User: How does this starting antibody Fv sit on its target, a bacterial DUF4304 domain-containing protein?

Target: MQTNSMLELARETRKKIRGVFRERVDTIAGYDFVDEPNHQMFKLNFAAYNYSWVQFNYENDFFEIYVFFNSDEGLLLSKENSRYSEISDWDSYLKEIMTKIESHIPEKYLKAKGWR

Starting design: VH: QVQLLESGGKLVKPGGSLRLSCAASGFLFKLHSFIWIRQAPGKGLEWISYISDFRSSTIYADSLMGRFTISRDNAKNSLYLQMNSLRTEDTAVYYCAREGVVPLDDLFASTVIGHWGQGTLVTVSS VL: DIVMTQSPLSLPVTPGEPASISCRSSQSLRFSGFGNYLEWYLQKPGQSPQLLIYLASNRFSGVPDRFSGSGSGTDFTLKISRVEAEDAGVYYCMQPYSTRRTFGGGTKVEIK

The two are predicted to dock like this:
Amino acid sequence: MQTNSMLELARETRKKIRGVFRERVDTIAGYDFVDEPNHQMFKLNFAAYNYSWVQFNYENDFFEIYVFFNSDEGLLLSKENSRYSEISDWDSYLKEIMTKIESHIPEKYLKAKGWR
Amino acid sequence: QVQLLESGGKLVKPGGSLRLSCAASGFLFKLHSFIWIRQAPGKGLEWISYISDFRSSTIYADSLMGRFTISRDNAKNSLYLQMNSLRTEDTAVYYCAREGVVPLDDLFASTVIGHWGQGTLVTVSS
Amino acid sequence: DIVMTQSPLSLPVTPGEPASISCRSSQSLRFSGFGNYLEWYLQKPGQSPQLLIYLASNRFSGVPDRFSGSGSGTDFTLKISRVEAEDAGVYYCMQPYSTRRTFGGGTKVEIK
Repeated sequence: MQTNSMLELARETRKKIRGVFRERVDTIAGYDFVDEPNHQMFKLNFAAYNYSWVQFNYENDFFEIYVFFNSDEGLLLSKENSRYSEISDWDSYLKEIMTKIESHIPEKYLKAKGWR
Repeated sequence: QVQLLESGGKLVKPGGSLRLSCAASGFLFKLHSFIWIRQAPGKGLEWISYISDFRSSTIYADSLMGRFTISRDNAKNSLYLQMNSLRTEDTAVYYCAREGVVPLDDLFASTVIGHWGQGTLVTVSS
Repeated sequence: DIVMTQSPLSLPVTPGEPASISCRSSQSLRFSGFGNYLEWYLQKPGQSPQLLIYLASNRFSGVPDRFSGSGSGTDFTLKISRVEAEDAGVYYCMQPYSTRRTFGGGTKVEIK
């Protein structure tokens, strides 16, 4: 029987993302759950602004946030080797991420959808 | 189009070494975990190694006794299996495989072995 | 490692007849909140394996509804309601409960 602290952490992370992105995100899907003594992992996927496809990766306290432009191309939005436990203010961190995501969306689209 | 193509399988002598490659295309390679699975002639499937996407964490079947090393090169969209101290029981078709996702409740998903390569034959014989 | 035991090892079947394959794990495969982590794969002659069933009972996309999976905990079954010629091959159960995935020994289904 496996205890599921990664499910709980994924749910907490989903709440943090939704709390910052609010209407800019609809569904946040989670997958690749591993909760073993030496390997703890989960992933979250969501569309931001109904435009950018975002992936949040967690593995052994490290995390990364990645945005896709297509099936073969993406961009790392987080700093390399970021640690989940070292972020004291997720709201501020995720607001910076949201700003970076927005910077890759055409201004015309943002205005048309009412984000500006 | 997801594609996985193994290469490097050949005849080697016991005690020898061999590196297998798996070339991948049609997806963002760095965002996926990979496995090597082998099948000895006339036998069943045996999972042998795994490498995670984000931190490249590696896990091996105990039967390998530290003789194999899985690695990845995200810049070349390639997965590797370095096999050392080969034995006759290592004779098998070696498959690389990419993990995929299938839906669960609560918008969560499970992981499956979604795409398999065609395999490459390694023969270890005097 | 989690040991997966399949039976029977060989299963000759007349086309149109049902087939049933058993798989037993050495420990529970129930993952709290998500169900039973048991998959079924088919390897047709000369081909790579393909996924049939995930989470014990869910058919993968494109898999005919004559395939069904059931079971929980440590005991699982794959059923084919009416075997067709293209169903010939070796069926494997596999547990992804642990990152150290393990397969059952296989059940060879032969069409008579």

Advisor: Every structure and outcome here is predicted, and none rests on a binding measurement. H: and L: mark the antibody's heavy and light chains, each numbered sequentially; unprefixed residues belong to the target.

CDR-H3 makes backbone hydrogen bonds with Gly30 and sets H:Phe108 against the helix bearing Leu7 and Arg14. CDR-H2 gathers around Glu59, while CDR-H1 covers Tyr66 and Phe68. The light chain reaches Asn4, Leu7 and Glu36.

User: What does H:Val101 to Thr do in the first round?

Advisor: It is predicted to be neutral, so the starting design remains the running best. Both side chains rest against Tyr31, suggesting that their shared branched shape is sufficient.

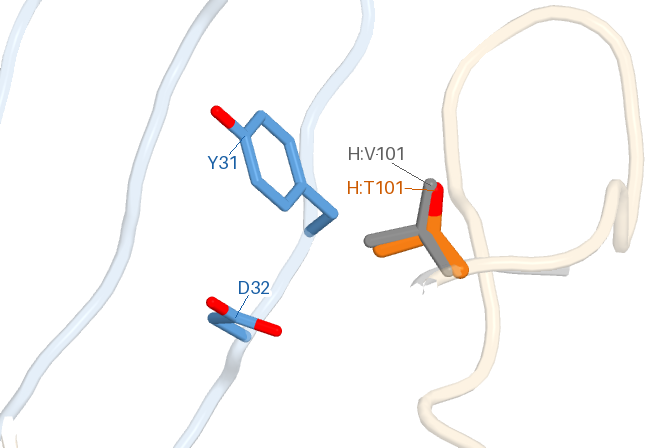
H:Val101 to Thr beside Tyr31 and Asp32, with the old side chain gray, the new one orange and target residues blue. Each close-up shows one of several predicted models, with close polar atoms joined by dashes; the text counts only contacts that most of the models share.

User: What about H:Leu31 to Phe with H:Leu107 to Phe?

Advisor: The pair comes out far ahead in the prediction and becomes the running best. H:Phe31 still meets Tyr66 and Phe68, plausibly good partners for another aromatic ring. H:Phe107 keeps the backbone bond to Gly30 but leans on Arg14 instead of Thr27. Elsewhere, L:Thr99 settles against Val34 and Glu36. Neither change can be credited separately.

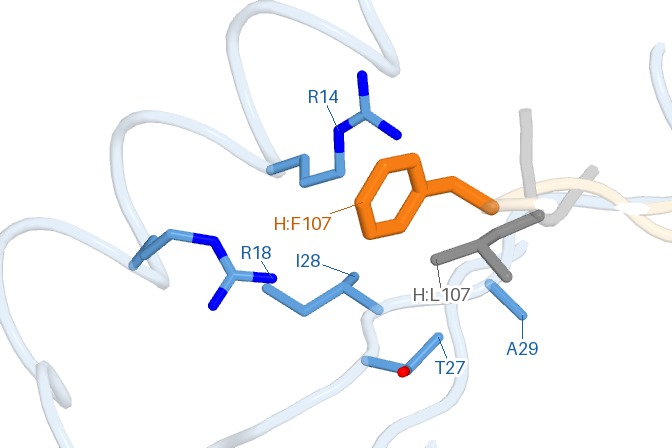
H:Leu107 to Phe, with Arg14, Arg18 and Thr27.

User: And H:Ala109 to Trp?

Advisor: This is predicted to be beneficial and is carried forward. Alanine offers only a backbone bond to Gly30. Tryptophan keeps it and lies against Ala29 and Tyr31, so the gain probably comes from covering more of that strand.

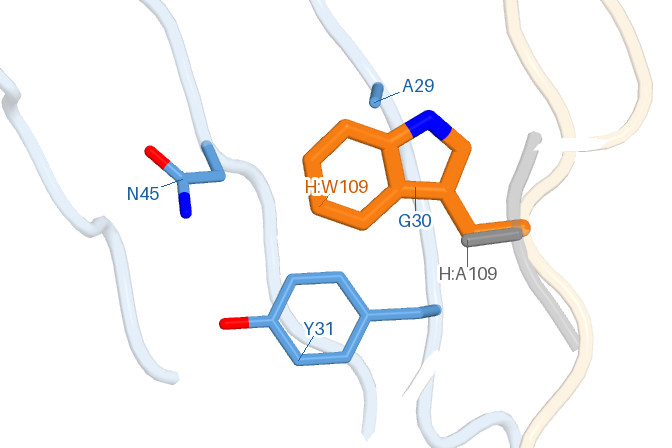
H:Ala109 to Trp, with Ala29, Gly30, Tyr31 and Asn45.

User: How does H:Ser57 to Ile fare?

Advisor: It gives a better predicted binder, the new running best. Serine touches His39 and hydrogen bonds to Glu59; isoleucine gives up the bond and nestles against both. The added surface contact seems to outweigh the lost polar interaction.

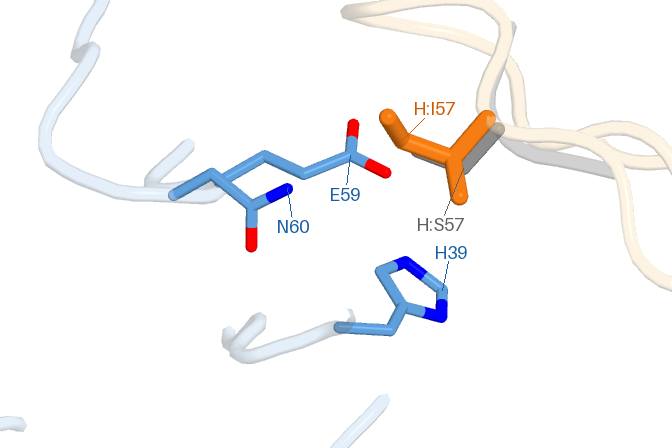
H:Ser57 to Ile, with His39, Glu59 and Asn60.

User: What happens with H:Phe34 to Met and H:Trp109 to Glu?

Advisor: The pair is predicted to be deleterious and is dropped. Neither residue at H:34 has a steady target contact. H:Glu109 retains the Gly30 bond but loses tryptophan's contacts with Ala29, Tyr31 and, in the running best, Asn45. A carboxylate probably covers this patch poorly, even though H:Phe107 gains Ile28 and H:Phe108 gains Arg11. An indirect cost from methionine is also possible.

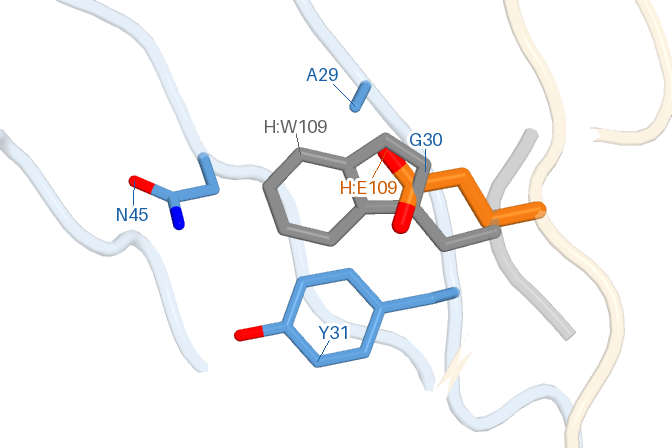
H:Trp109 to Glu, with Ala29, Gly30, Tyr31 and Asn45.

User: And H:Phe54 to His?

Advisor: It comes out behind in the prediction, so phenylalanine stays. Its ring spans Asn57 through Glu59 and Phe62 through Glu64. Histidine adds a hydrogen bond to Glu64 but loses Tyr58, Phe62 and Phe63, suggesting that this site prefers broad hydrophobic coverage.

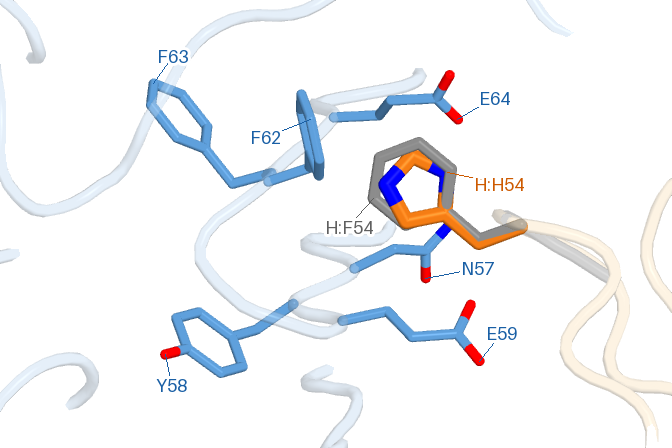
H:Phe54 to His, with Tyr58, Phe62, Phe63 and Glu64.

User: What about H:Phe31 to Arg with L:Phe31 to Leu?

Advisor: This is a poorer predicted binder, and both phenylalanines stay. H:Arg31 keeps Tyr66 and Phe68, adding a hydrogen bond to Gln55 and a salt bridge to Glu64. L:Leu31 loses the contacts with Gln2 and Asn4. That loss, or the cost of stripping water from arginine, may outweigh the new bonds.

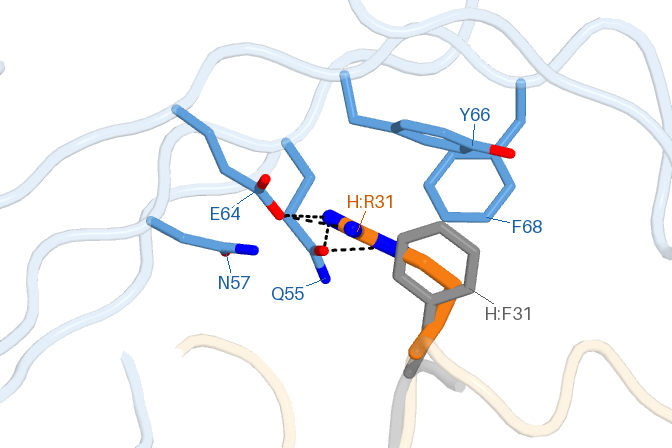
H:Phe31 to Arg, with Gln55, Glu64, Tyr66 and Phe68.

User: How do H:Asp53 to Asn and L:Ser32 to Asp fare?

Advisor: Together they are predicted to be deleterious, and neither is kept. H:Asn53 removes a negative charge near Glu59 but reduces the Lys43 salt bridge to a hydrogen bond. L:Asp32 loses a faint contact with Gln2. The bridge may be worth the nearby repulsion, though this round does not isolate it.

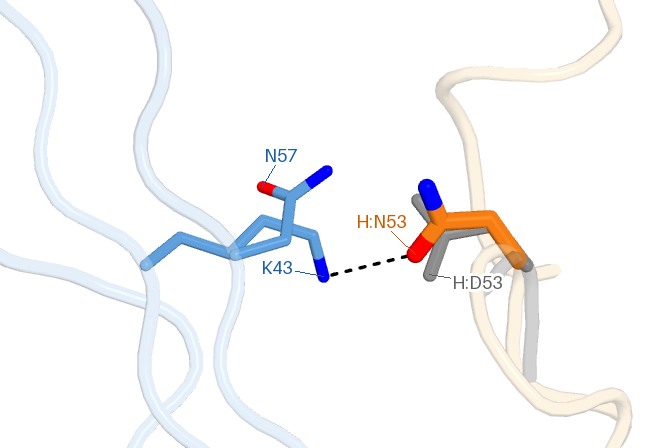
H:Asp53 to Asn, with Lys43 and Asn57.

User: And H:Gly114 to Ala?

Advisor: It comes out level in the prediction and is not adopted. Neither residue steadily touches the target. Elsewhere, L:Phe31 lets go of Gln2 without evident cost.

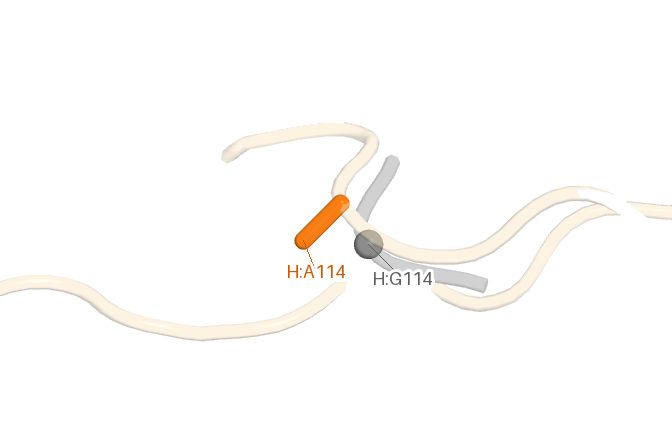
H:Gly114 to Ala, with no target residue near enough to draw.

User: What about H:Trp109 to Met with L:Phe31 to Thr?

Advisor: The pair is predicted to be neutral, leaving the running best unchanged. H:Met109 loses Asn45 but keeps Ala29, Tyr31 and the Gly30 bond. L:Thr31 loses Asn4 and only grazes Gln2. Taken with alanine and glutamate, this suggests that H:109 needs hydrophobic reach, which does not require a ring.

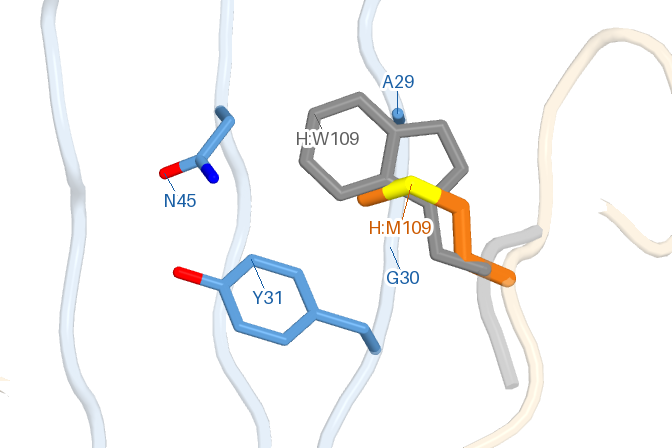
H:Trp109 to Met, with Ala29, Gly30, Tyr31 and Asn45.

User: And H:Arg55 to Phe with L:Thr99 to Asp?

Advisor: This design comes out far behind in the prediction and is discarded. H:Phe55 stays against Glu59 and Phe62 but loses the hydrogen bond to Asn81. L:Asp99 keeps its backbone bond to Glu36, while the side-chain bond shifts from Glu36 to His39. Removing a positive charge near Glu59 and adding a negative one near Glu36 could both hurt.

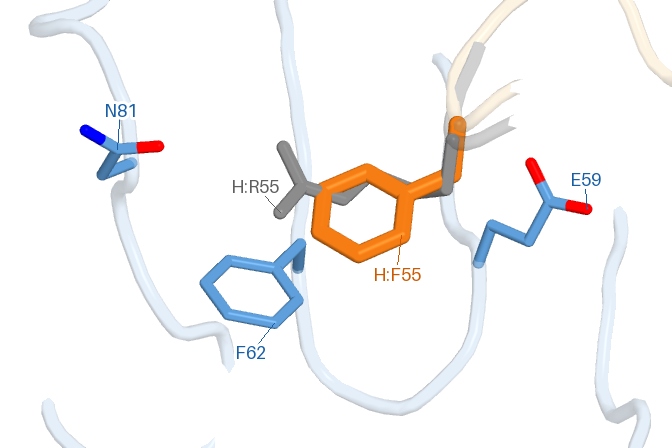
H:Arg55 to Phe, with Glu59, Phe62 and Asn81.

User: What follows from H:Phe31 to Ile and H:Phe107 to Trp?

Advisor: The result is a poorer predicted binder, so neither is retained. H:Ile31 loses Tyr66 and merely brushes Gln55 and Phe68, whereas H:Trp107 preserves the Arg14 and Gly30 contacts. H:Leu28 also loses Asp72, and H:Arg55 loses Asn81. The contacts point toward isoleucine, without clearing tryptophan.

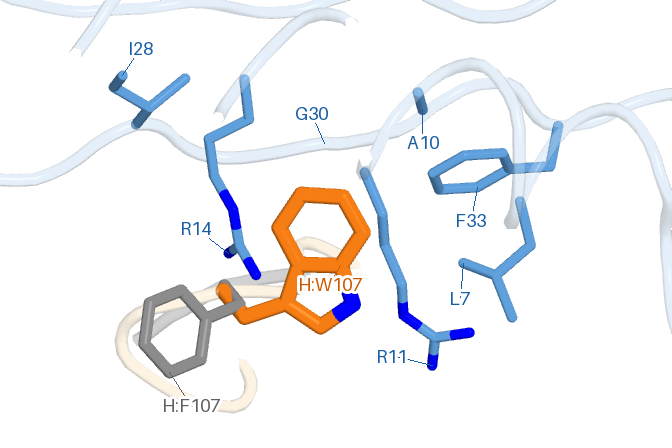
H:Phe107 to Trp, with Leu7, Arg11, Arg14, Gly30 and Phe33.

User: How about H:Arg55 to Glu alone?

Advisor: It is predicted to be deleterious, so arginine stays. Like phenylalanine, glutamate keeps Glu59 and Phe62 but misses Asn81. Both results fit a preference for a long, positive hydrogen-bond donor beside acidic Glu59.

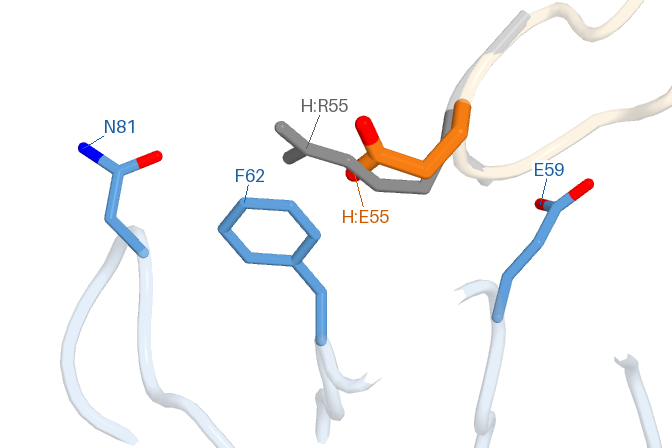
H:Arg55 to Glu, with Glu59, Phe62 and Asn81.

User: What about H:Lys30 to Arg, H:Ser33 to Asn and L:Gly33 to Asp?

Advisor: They come out ahead in the prediction, and all enter the running best. H:Arg30 trades lysine's contact and hydrogen bond with Tyr66 for a salt bridge to Glu64. H:Asn33 hydrogen bonds to Asp32, where serine has no steady partner. L:33 has no steady target contact either way. Elsewhere, H:Asp106 gains Thr27, and L:Phe31 exchanges Gln2 for Phe33. The new polar pairings plausibly help, but their shares are unknown.

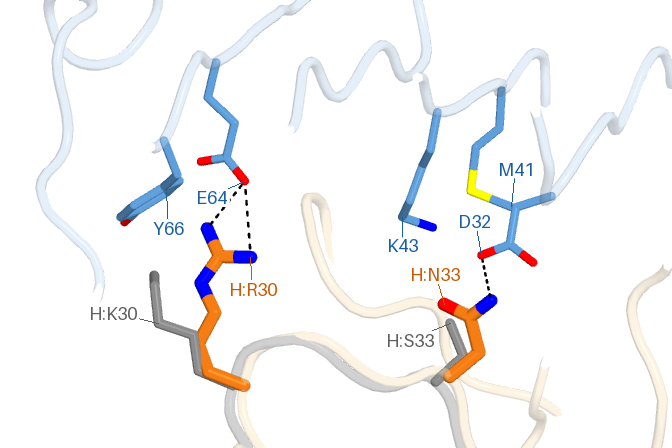
H:Lys30 to Arg and H:Ser33 to Asn, with Asp32, Glu64 and Tyr66.

User: And L:Ser32 to Gly with L:Phe34 to Ile?

Advisor: These are predicted to be neutral and are left out. The faint contact at L:32 moves from Leu7 to Gln2, and L:Ile34 only skims Leu7, where phenylalanine rests against it. H:Asp106 loses Thr27, H:Trp109 loses Asn45 and L:Phe31 loses Phe33. The contacts do not explain why these losses are tolerated.

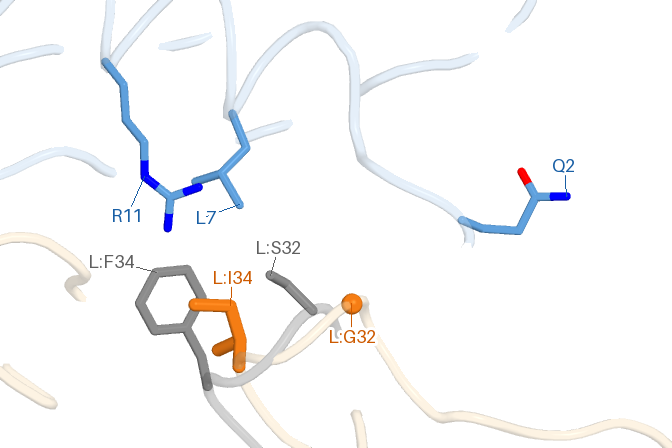
L:Phe34 to Ile and L:Ser32 to Gly, with Gln2, Leu7 and Arg11.

User: Which design is best overall?

Advisor: It carries H:Arg30, H:Phe31, H:Asn33, H:Ile57, H:Phe107, H:Trp109 and L:Asp33, and is a far better predicted binder than the start. In its confidently modelled interface, H:Phe107 occupies much of the helix site where H:Phe108 begins.

Final design: VH: QVQLLESGGKLVKPGGSLRLSCAASGFLFRFHNFIWIRQAPGKGLEWISYISDFRSITIYADSLMGRFTISRDNAKNSLYLQMNSLRTEDTAVYYCAREGVVPLDDFFWSTVIGHWGQGTLVTVSS VL: DIVMTQSPLSLPVTPGEPASISCRSSQSLRFSDFGNYLEWYLQKPGQSPQLLIYLASNRFSGVPDRFSGSGSGTDFTLKISRVEAEDAGVYYCMQPYSTRRTFGGGTKVEIK

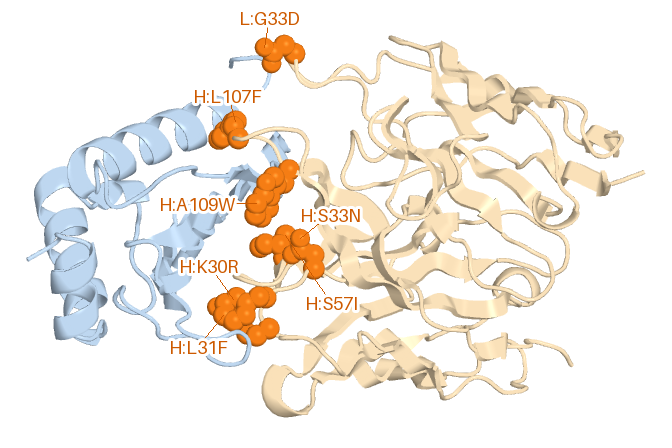
The final complex, with the target pale blue, the binder pale orange and side chains that differ from the start as orange spheres.

User: What does this target want from a binder?

Advisor: The predictions favor hydrophobic coverage around a CDR-H3 backbone bonded to Gly30: tryptophan or perhaps methionine at H:109, and phenylalanine at H:107. Across the strands, they favor phenylalanine at H:31 and H:54 and isoleucine at H:57, although H:Phe31 and H:Phe107 are supported only jointly.

Among polar contacts, they favor H:Arg55 reaching Asn81 and, on evidence from combined changes, H:Asp53 facing Lys43, H:Arg30 facing Glu64 and H:Asn33 facing Asp32.

They disfavor histidine at H:54, glutamate at H:55 and, less certainly, acidic residues at H:109 or L:99 and arginine or isoleucine at H:31. New polar bonds look most useful when the main hydrophobic contacts stay intact.